# Mutating a minibinder against a Bacillales prophage protein

A tryptophan, the last residue of its chain, marks one end of the binding site on this prophage protein from Bacillales. The site runs across strands and loops rich in aromatic side chains, and its partner here is an 84-residue minibinder. Every structure and every change in binding described below comes from a computer model, with nothing measured experimentally.

Target sequence: MKRGIQFEVPNEWGSHLGEALKPFNISNFDWYNGGEEAYRLTEGVMEPLFHGEMYGMKGEDLSKILQSTFSYIIFADFKAYPQGESTKDVLTYEEFLNSQCQLIVLVVDSSYVAVYCKDTEMLNLIYQNAVEKRYEKVKYITNENDTRTKLSAW

Starting binder sequence: MDERLRNGRPVMAPVRDVETGRTYLAVLKANERRQVVLSGPRVLPPRRVEIGGVVFTVTRSGTSYVVLNADELDVAKVDALLAR

The two are predicted to dock like this:
Amino acid sequence: MKRGIQFEVPNEWGSHLGEALKPFNISNFDWYNGGEEAYRLTEGVMEPLFHGEMYGMKGEDLSKILQSTFSYIIFADFKAYPQGESTKDVLTYEEFLNSQCQLIVLVVDSSYVAVYCKDTEMLNLIYQNAVEKRYEKVKYITNENDTRTKLSAW
Amino acid sequence: MDERLRNGRPVMAPVRDVETGRTYLAVLKANERRQVVLSGPRVLPPRRVEIGGVVFTVTRSGTSYVVLNADELDVAKVDALLAR
């Protein structure tokens, strides 16, 4: 049973997370923000990618940031909920399955991306997109190979 | 000279993991204790990294690494190396 996918994005400035999630319509969801460390360049100066303390994000805002801004994301913990639902953290795969959360994206150490999603067809599209982008070490996360004990970037 | 670390601003720099020989981009910043903190691709502690041609020993602190030094002058030293 497929739970998600994992892959490695290049360790460089870009729009890698937005491009990696292209098949998923980020703007149609409300997002739990479990935390992040990420930067943008403004006229050669590194600034935080996210402004202020954001623990819930509208999908339109997140989509603009991830798909339109050159960035460098070291850590990210974002969890997508249907619009209008209260967002909250989910820390285990069982909690994920029992929640309204539809997709979890975790970025660790700049390059390591894991995406959990309840929709298998969406996972296949994200997988195919990752292969087309030539990300490294693209593989499915399955019930048999998932060693992660906590669905957190932290 | 851009004294970004001393002014609390992050700096992206190439870092070489001495044990593996791999060079990667990482973010350097100063914490409240005036230590240089390294974030980016995973480096297993304890490790040595080369920044601007100078080797430092790092210790893990949560999800980040701390360049071992208790002195404010090391923030300035790293700033100077990065300004080259």
């Amino acid at each position: 049973m497929k739970r998600g996918i994992q892959f490695e994005v290049p360790n460089e400035w870009g729009s890698h997370l937005g491009e990696a999630l292209k098949p998923f319509n980020i703007s149609n969801f409300d997002w739990y923000n479990g935390g992040e460390e990420a930067y943008r360049l403004t006229e050669g100066v590194m600034e935080p990618l996210f402004h202020g303390e954001m623990y819930g994000m509208k999908g339109e805002d997140l989509s603009k940031i991830l798909q339109s801004t050159f960035s460098y994301i070291i850590f990210a913990d974002f969890k997508a909920y249907p619009q209008g639902e209260s967002t909250k953290d989910v820390l285990t795969y069982e909690e994920f399955l029992n929640s309204q959360c539809q997709l979890i994206v975790l970025v660790v150490d700049s390059s390591y991306v894991a995406v959990y999603c309840k929709d298998t067809e969406m996972l296949n599209l994200i997988y195919q997109n990752a292969v087309e982008k030539r990300y490294e070490k693209v593989k499915y996360i399955t019930n048999e190979n998932d060693t992660r004990t906590k669905l957190s970037a932290w | 000279m851009d004294e970004r670390l001393r002014n609390g601003r992050p700096v992206m720099a190439p870092v070489r993991d001495v044990e593996t020989g791999r060079t990667y981009l990482a973010v350097l910043k100063a914490n409240e204790r005036r230590q240089v903190v390294l974030s980016g691709p995973r480096v297993l502690p304890p490790r040595r990294v080369e920044i601007g041609g100078v080797v430092f020993t790092v210790t893990r602190s949560g999800t980040s690494y701390v360049v071992l030094n208790a002195d404010e002058l090391d923030v300035a030293k790293v700033d100077a190396l990065l300004a080259r």

At the start, binder Pro10, Met12 and Val27 cover a hydrophobic patch formed by target Trp13, Tyr39, Met46, Tyr72 and Ile74. Binder Lys29 and Arg42 form salt bridges with target Glu37 and Asp109, respectively, while binder Thr63 rests against target Phe75 and Trp154. Each variant is built from and compared with the parent, meaning the best design so far. All mutations are in the binder.

## Val27→Thr, Gly40→Met and Pro41→Val

These three mutations together are predicted to weaken binding. In the parent, Val27 on the second strand nestles among target Tyr39, Met46, Tyr72 and Ile74, while Gly40 and Pro41 lie in a loop at the interface. Threonine may bring unwelcome polarity, but the variant cannot be placed reliably on the target, and no mutation is isolated.

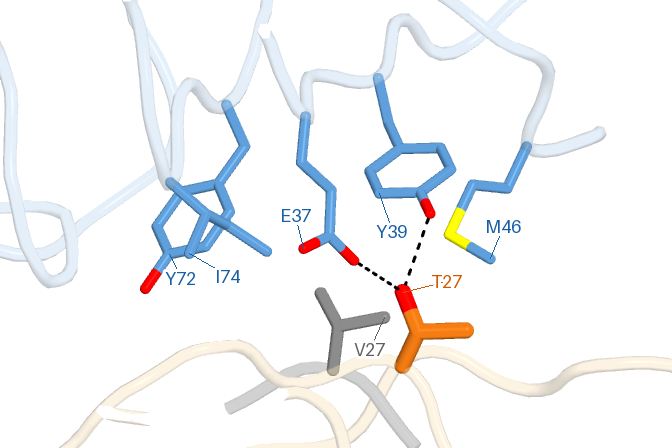
Val27→Thr near target Tyr39, Met46, Tyr72 and Ile74, with the old side chain gray, the new one orange and target residues blue. Throughout, dashed lines are the polar contacts of just the one model drawn; a bond that most other predictions lack is treated as absent in the text.

## Leu25→Pro, Gly40→Asp and Arg42→Lys

This variant is also predicted to bind worse. The backbone of Leu25, on the second strand, hydrogen-bonds to target Asn11 and Tyr72. Proline lacks an amide hydrogen and could disrupt that pairing, while the new aspartate could repel target Asp109. Without a dependable bound structure, both explanations remain inferences.

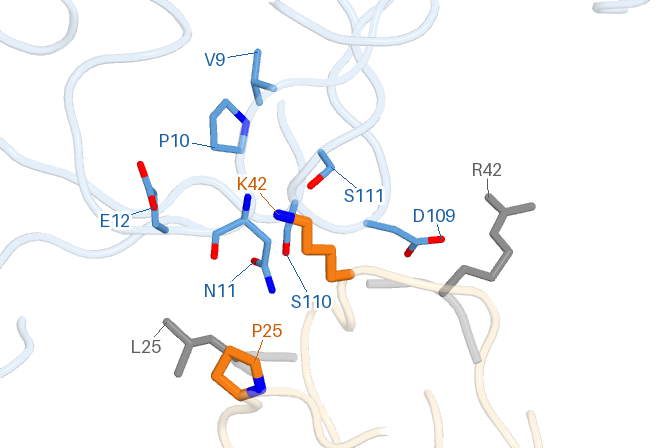
Arg42→Lys and Leu25→Pro, overlaid on the parent's pose, near target Asn11 and Asp109.

## Met12→Arg, Leu25→Phe and Leu68→Glu

Modelled binding falls with this trio. Met12, on the first strand, normally lies against target Trp13, Met46 and Tyr72, whereas loop residue Leu68 makes no lasting contact. A charge on that hydrophobic surface is a plausible cost, though the new contacts are uncertain.

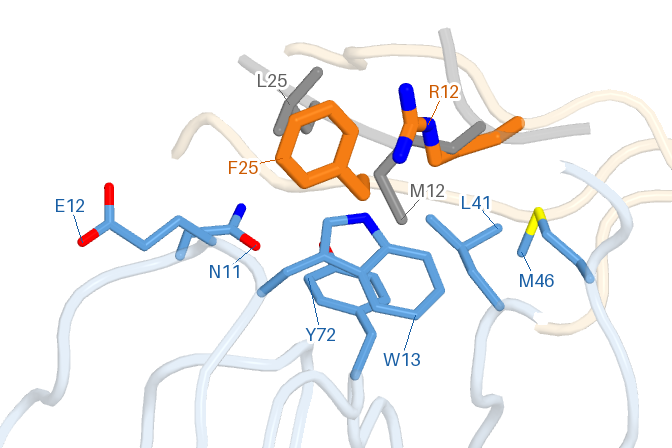
Leu25→Phe and Met12→Arg beside target Asn11, Trp13, Met46 and Tyr72.

## Arg4→Ala, Lys29→Ala and Ser39→Asp

The combination is expected to bind worse than the parent. Arg4, in the first helix, has no steady partner on the target, but strand residues Lys29 and Ser39 both engage target Glu37. Removing a positive charge and adding a negative one there could cause repulsion, although no clear binding mode emerges.

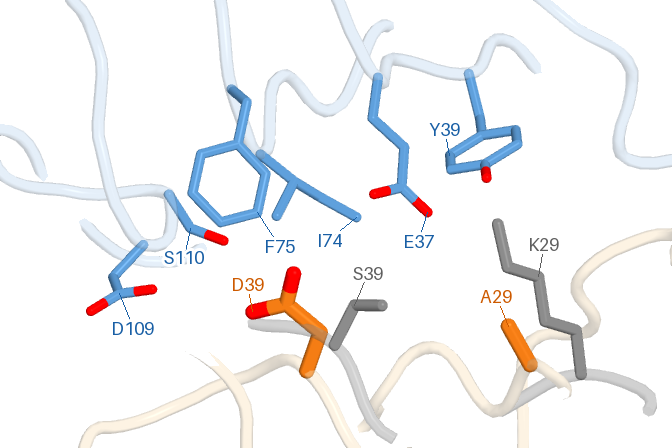
Ser39→Asp and Lys29→Ala with target Glu37, Tyr39 and Ile74.

## Leu25→Ile

Isoleucine at position 25 lowers predicted binding. The parent's hydrogen bonds to target Asn11 and Tyr72 use backbone atoms that isoleucine also has. The contacts therefore do not explain the loss, and the variant's placement is unresolved.

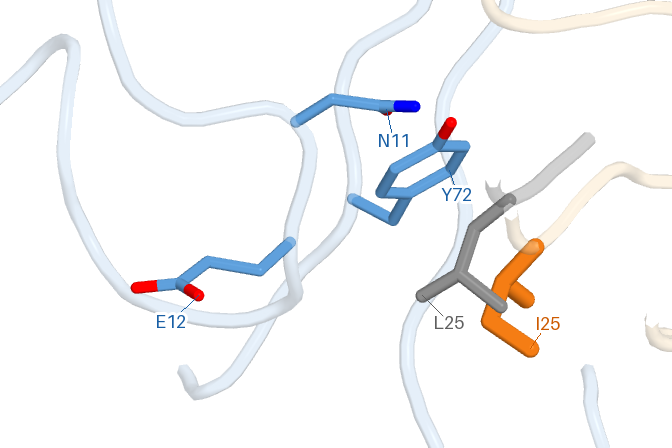
Leu25→Ile next to target Asn11, Glu12 and Tyr72.

## Arg4→Ala, Val27→Leu and Leu68→Glu

Weaker binding is predicted for this set. Of the three original residues, only Val27 consistently touches the target. Leucine may be too large for its niche, but the accompanying mutations and an uncertain complex leave that open.

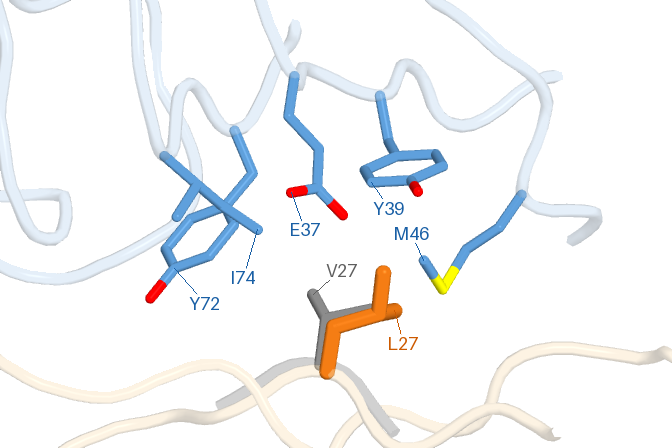
Val27→Leu among target Tyr39, Met46, Tyr72 and Ile74.

## Ser39→His

With histidine at position 39, the design is predicted to bind worse. Serine, on the third strand, hydrogen-bonds to target Glu37 and sits against Ile74. The variant has no trustworthy placement, perhaps because a ring cannot fit where the small hydroxyl does.

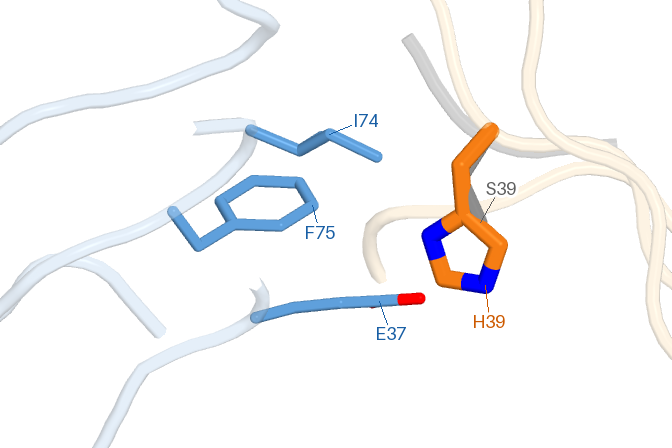
Ser39→His beside target Glu37, Ile74 and Phe75.

## Arg34→Gly, Gly40→Lys and Pro41→Thr

Computed binding declines with these changes. Arg34 has no stable target contact, Gly40 skims the target surface, and Pro41 meets target Asn11. Glycine might loosen the third strand, or lysine might crowd the interface, but the modelled complex is too uncertain to say.

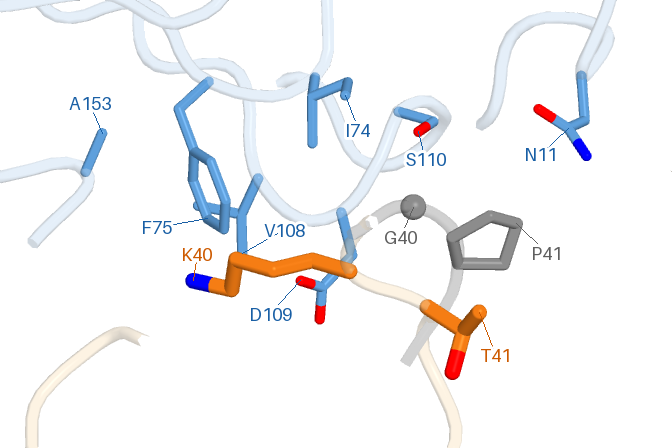
Gly40→Lys and Pro41→Thr, superimposed on the parent's pose, near target Asn11, Ile74 and Asp109.

## Val27→Ser

This single mutation is predicted to make binding worse. Serine is smaller and more polar than valine, so it probably leaves target Tyr39, Met46, Tyr72 and Ile74 poorly covered. Its own contacts cannot be assigned.

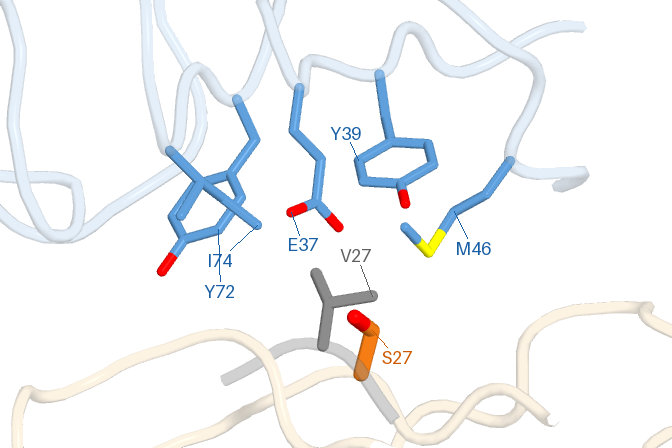
Val27→Ser, overlaid on the parent's pose, with target Tyr39, Met46, Tyr72 and Ile74.

## Lys29→Ala

Alanine at position 29 leaves predicted binding about the same. The salt bridge to target Glu37 disappears, and alanine makes no steady contact in its place. Salt bridges often add little because water competes for both charges, which may apply here. The starting design remains the parent.

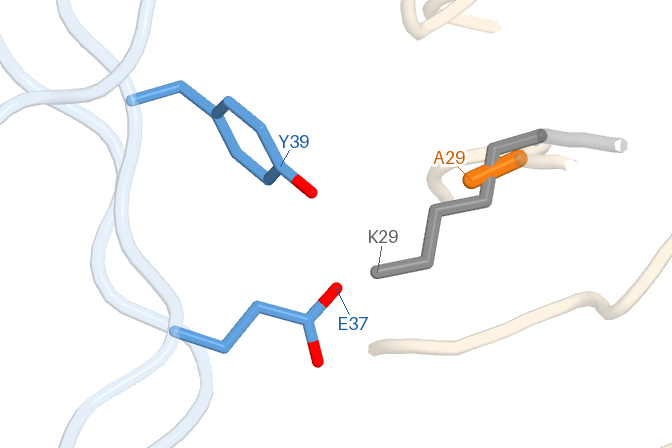
Lys29→Ala near target Glu37 and Tyr39.

## Ala26→Thr

The Thr26 variant is predicted to bind better and becomes the parent. Alanine at this second-strand position makes no lasting contact, and threonine only grazes target Tyr72, but the binder shifts. Binder Arg42 gives up its salt bridge and packing with target Asp109 and settles against Trp154, while binder Pro41 leaves target Asn11. The backbones of binder Arg42 and Val43 now hydrogen-bond to target Asp109. Threonine favors strand conformations, so it may act indirectly by supporting this arrangement.

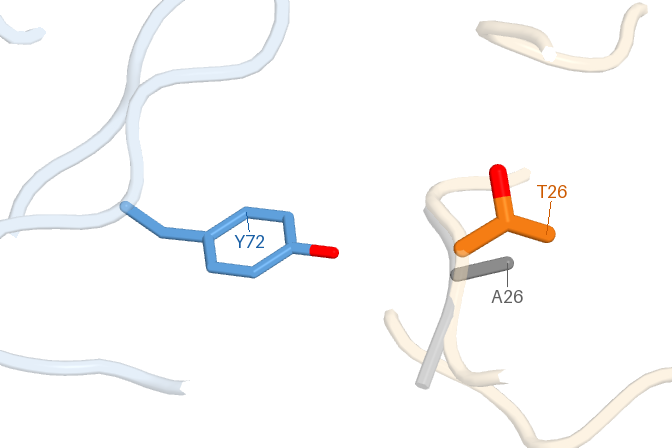
Ala26→Thr beside target Tyr72.

## Pro10→Trp, Met12→Tyr and Lys29→Arg

Against the new parent, this variant is predicted to bind far worse. Loop residue Pro10 touches target Tyr39 and Met46, alongside binder Met12. Two large aromatic replacements may overfill this region, although their effects are not separated and no reliable complex results.

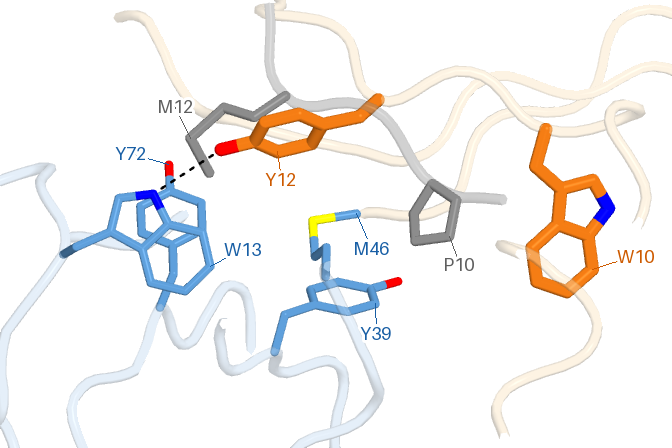
Met12→Tyr and Pro10→Trp with target Trp13, Tyr39, Met46 and Tyr72.

## Val27→Lys

Predicted binding drops steeply with lysine at position 27. A long, charged side chain replaces valine's compact fit against the target's hydrophobic patch. Crowding and the cost of burying a charge could both explain why the binder finds no convincing position.

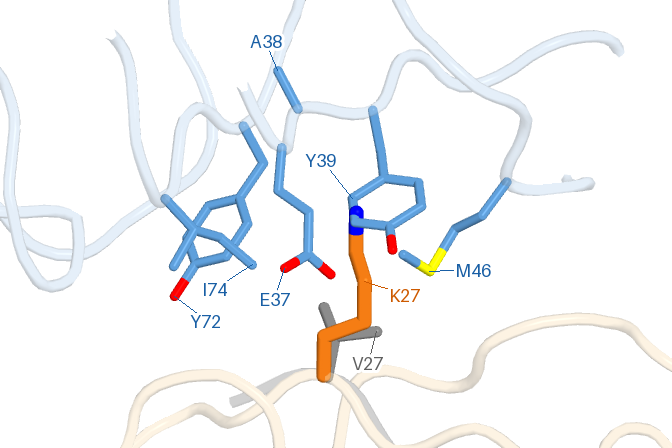
Val27→Lys, superimposed on the parent's pose, among target Tyr39, Met46, Tyr72 and Ile74.

## Arg42→Leu

The Leu42 variant is expected to bind much worse. In the parent, arginine lies against target Phe75 and Trp154 and hydrogen-bonds to the latter's backbone. Leucine's contacts are unresolved, but it lacks arginine's reach and side-chain hydrogen-bond donors, suggesting that hydrophobicity alone is insufficient here.

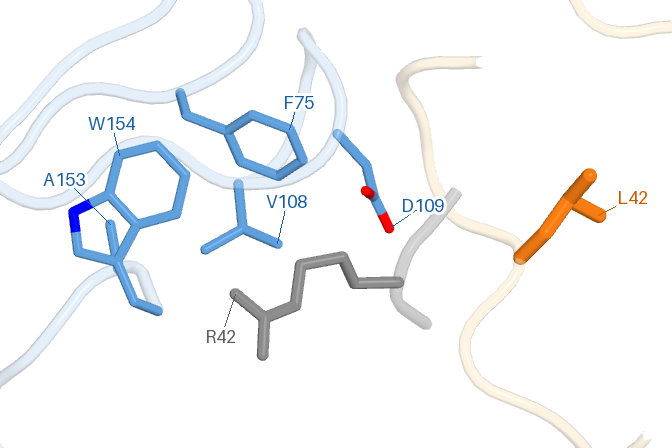
Arg42→Leu, overlaid on the parent's pose, near target Phe75, Asp109 and Trp154.

## Met12→Ile, Val27→Arg and Ser39→Leu

A large loss of binding is predicted for this combination. It alters two residues on the hydrophobic patch and removes the hydroxyl that bonds to target Glu37. Arginine may behave like lysine at position 27, but the bound arrangement is unclear and any of the three could contribute.

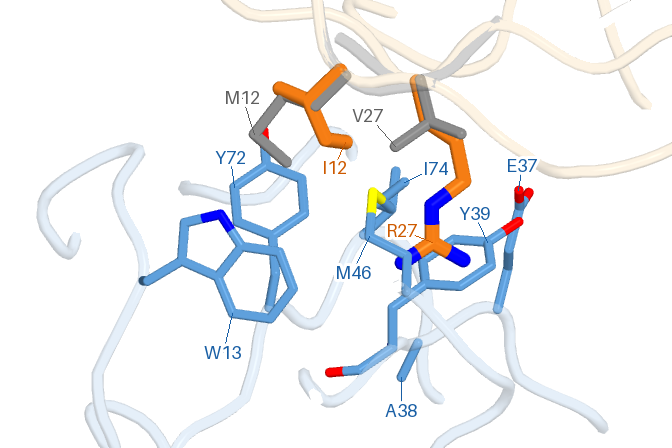
Val27→Arg and Met12→Ile, placed on the parent's pose, with target Trp13, Tyr39, Met46 and Tyr72.

## Val27→Met

Methionine at position 27 makes modelled binding far worse. It is hydrophobic like valine, yet yields no dependable fit against the target's patch. Together with the leucine-containing variant, this suggests that shape matters here as well as polarity.

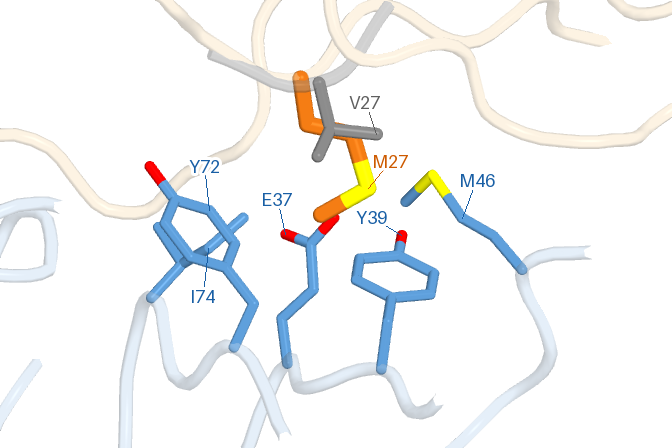
Val27→Met amid target Tyr39, Met46, Tyr72 and Ile74.

## Tyr24→Arg, Pro41→Ala and Val43→Ser

This variant is predicted to bind far better, and all three mutations pass into the parent. In the loop, Ser43 keeps valine's backbone hydrogen bond to target Asp109 and its contact with Tyr112, while adding a side-chain hydrogen bond to Asp109. Ala41 touches that aspartate more lightly than proline does. On the second strand, Arg24 brushes target Asn11, as tyrosine does, and also just reaches Asp109. A better polar environment around this acid is a reasonable explanation, but no single mutation can take the credit.

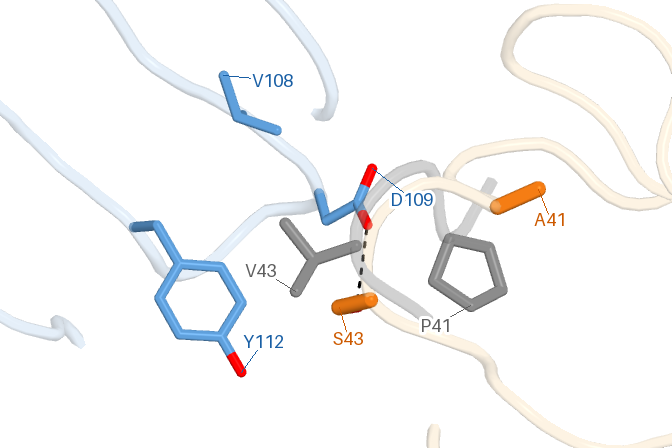
Val43→Ser and Pro41→Ala beside target Val108, Asp109 and Tyr112.

## Pro46→Leu

Leucine at position 46 improves predicted binding and is kept. Neither residue at this loop position makes a steady target contact, and elsewhere binder Ser39 loses its packing against target Ile74. The contacts do not account for the gain.

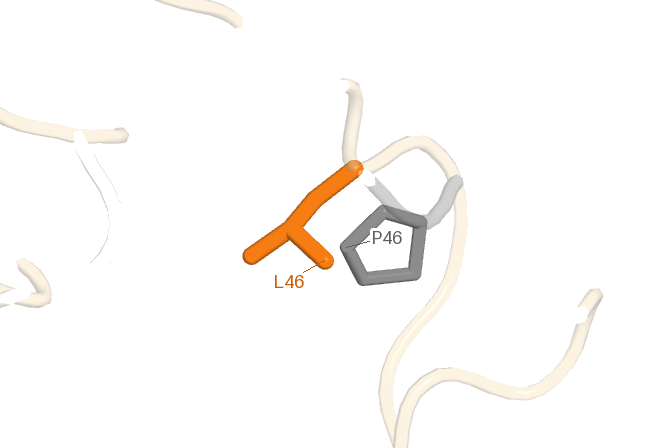
Pro46→Leu, with no target residue close enough to draw.

## The best design and what the target wants

The best design carries Tyr24→Arg, Ala26→Thr, Pro41→Ala, Val43→Ser and Pro46→Leu, and is predicted to bind far better than the start.

Final binder sequence: MDERLRNGRPVMAPVRDVETGRTRLTVLKANERRQVVLSGARSLPLRRVEIGGVVFTVTRSGTSYVVLNADELDVAKVDALLAR

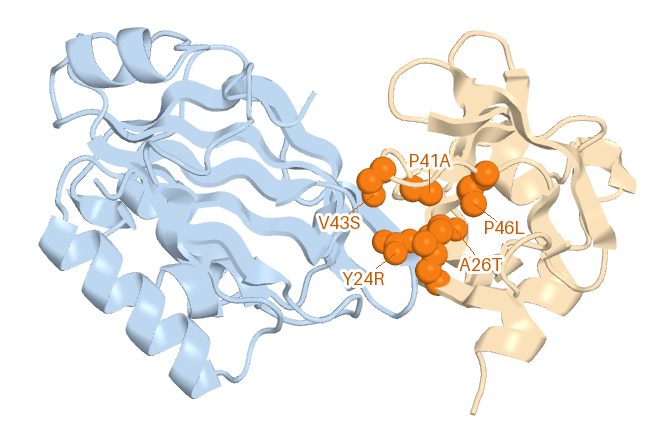
The whole final complex, with the target pale blue, the binder pale orange and side chains that differ from the start as orange spheres.

The predictions favor covering the target's hydrophobic patch with binder Pro10, Met12 and especially a compact, nonpolar Val27. Beside them, Leu25 supplies backbone hydrogen bonds to target Asn11 and Tyr72. Near target Glu37, the small hydroxyl of binder Ser39 appears useful, whereas the Lys29 salt bridge seems dispensable, at least in the starting design.

Around target Asp109, the favored design builds a hydrogen-bond network from binder Arg24, the backbone of residues 41 to 43, and the Ser43 hydroxyl. Binder Arg42 joins Thr63 against target Phe75 and Trp154 and also bonds to the backbones of target Ala153 and Trp154. Binder Thr26 and Leu46 are favored despite little or no direct contact.

The predictions argue against polar, charged or longer side chains at position 27, bulk at 39, isoleucine at 25 and leucine at 42. Replacing Pro10, Met12 or Gly40 also looks risky, although that evidence comes only from combined mutations.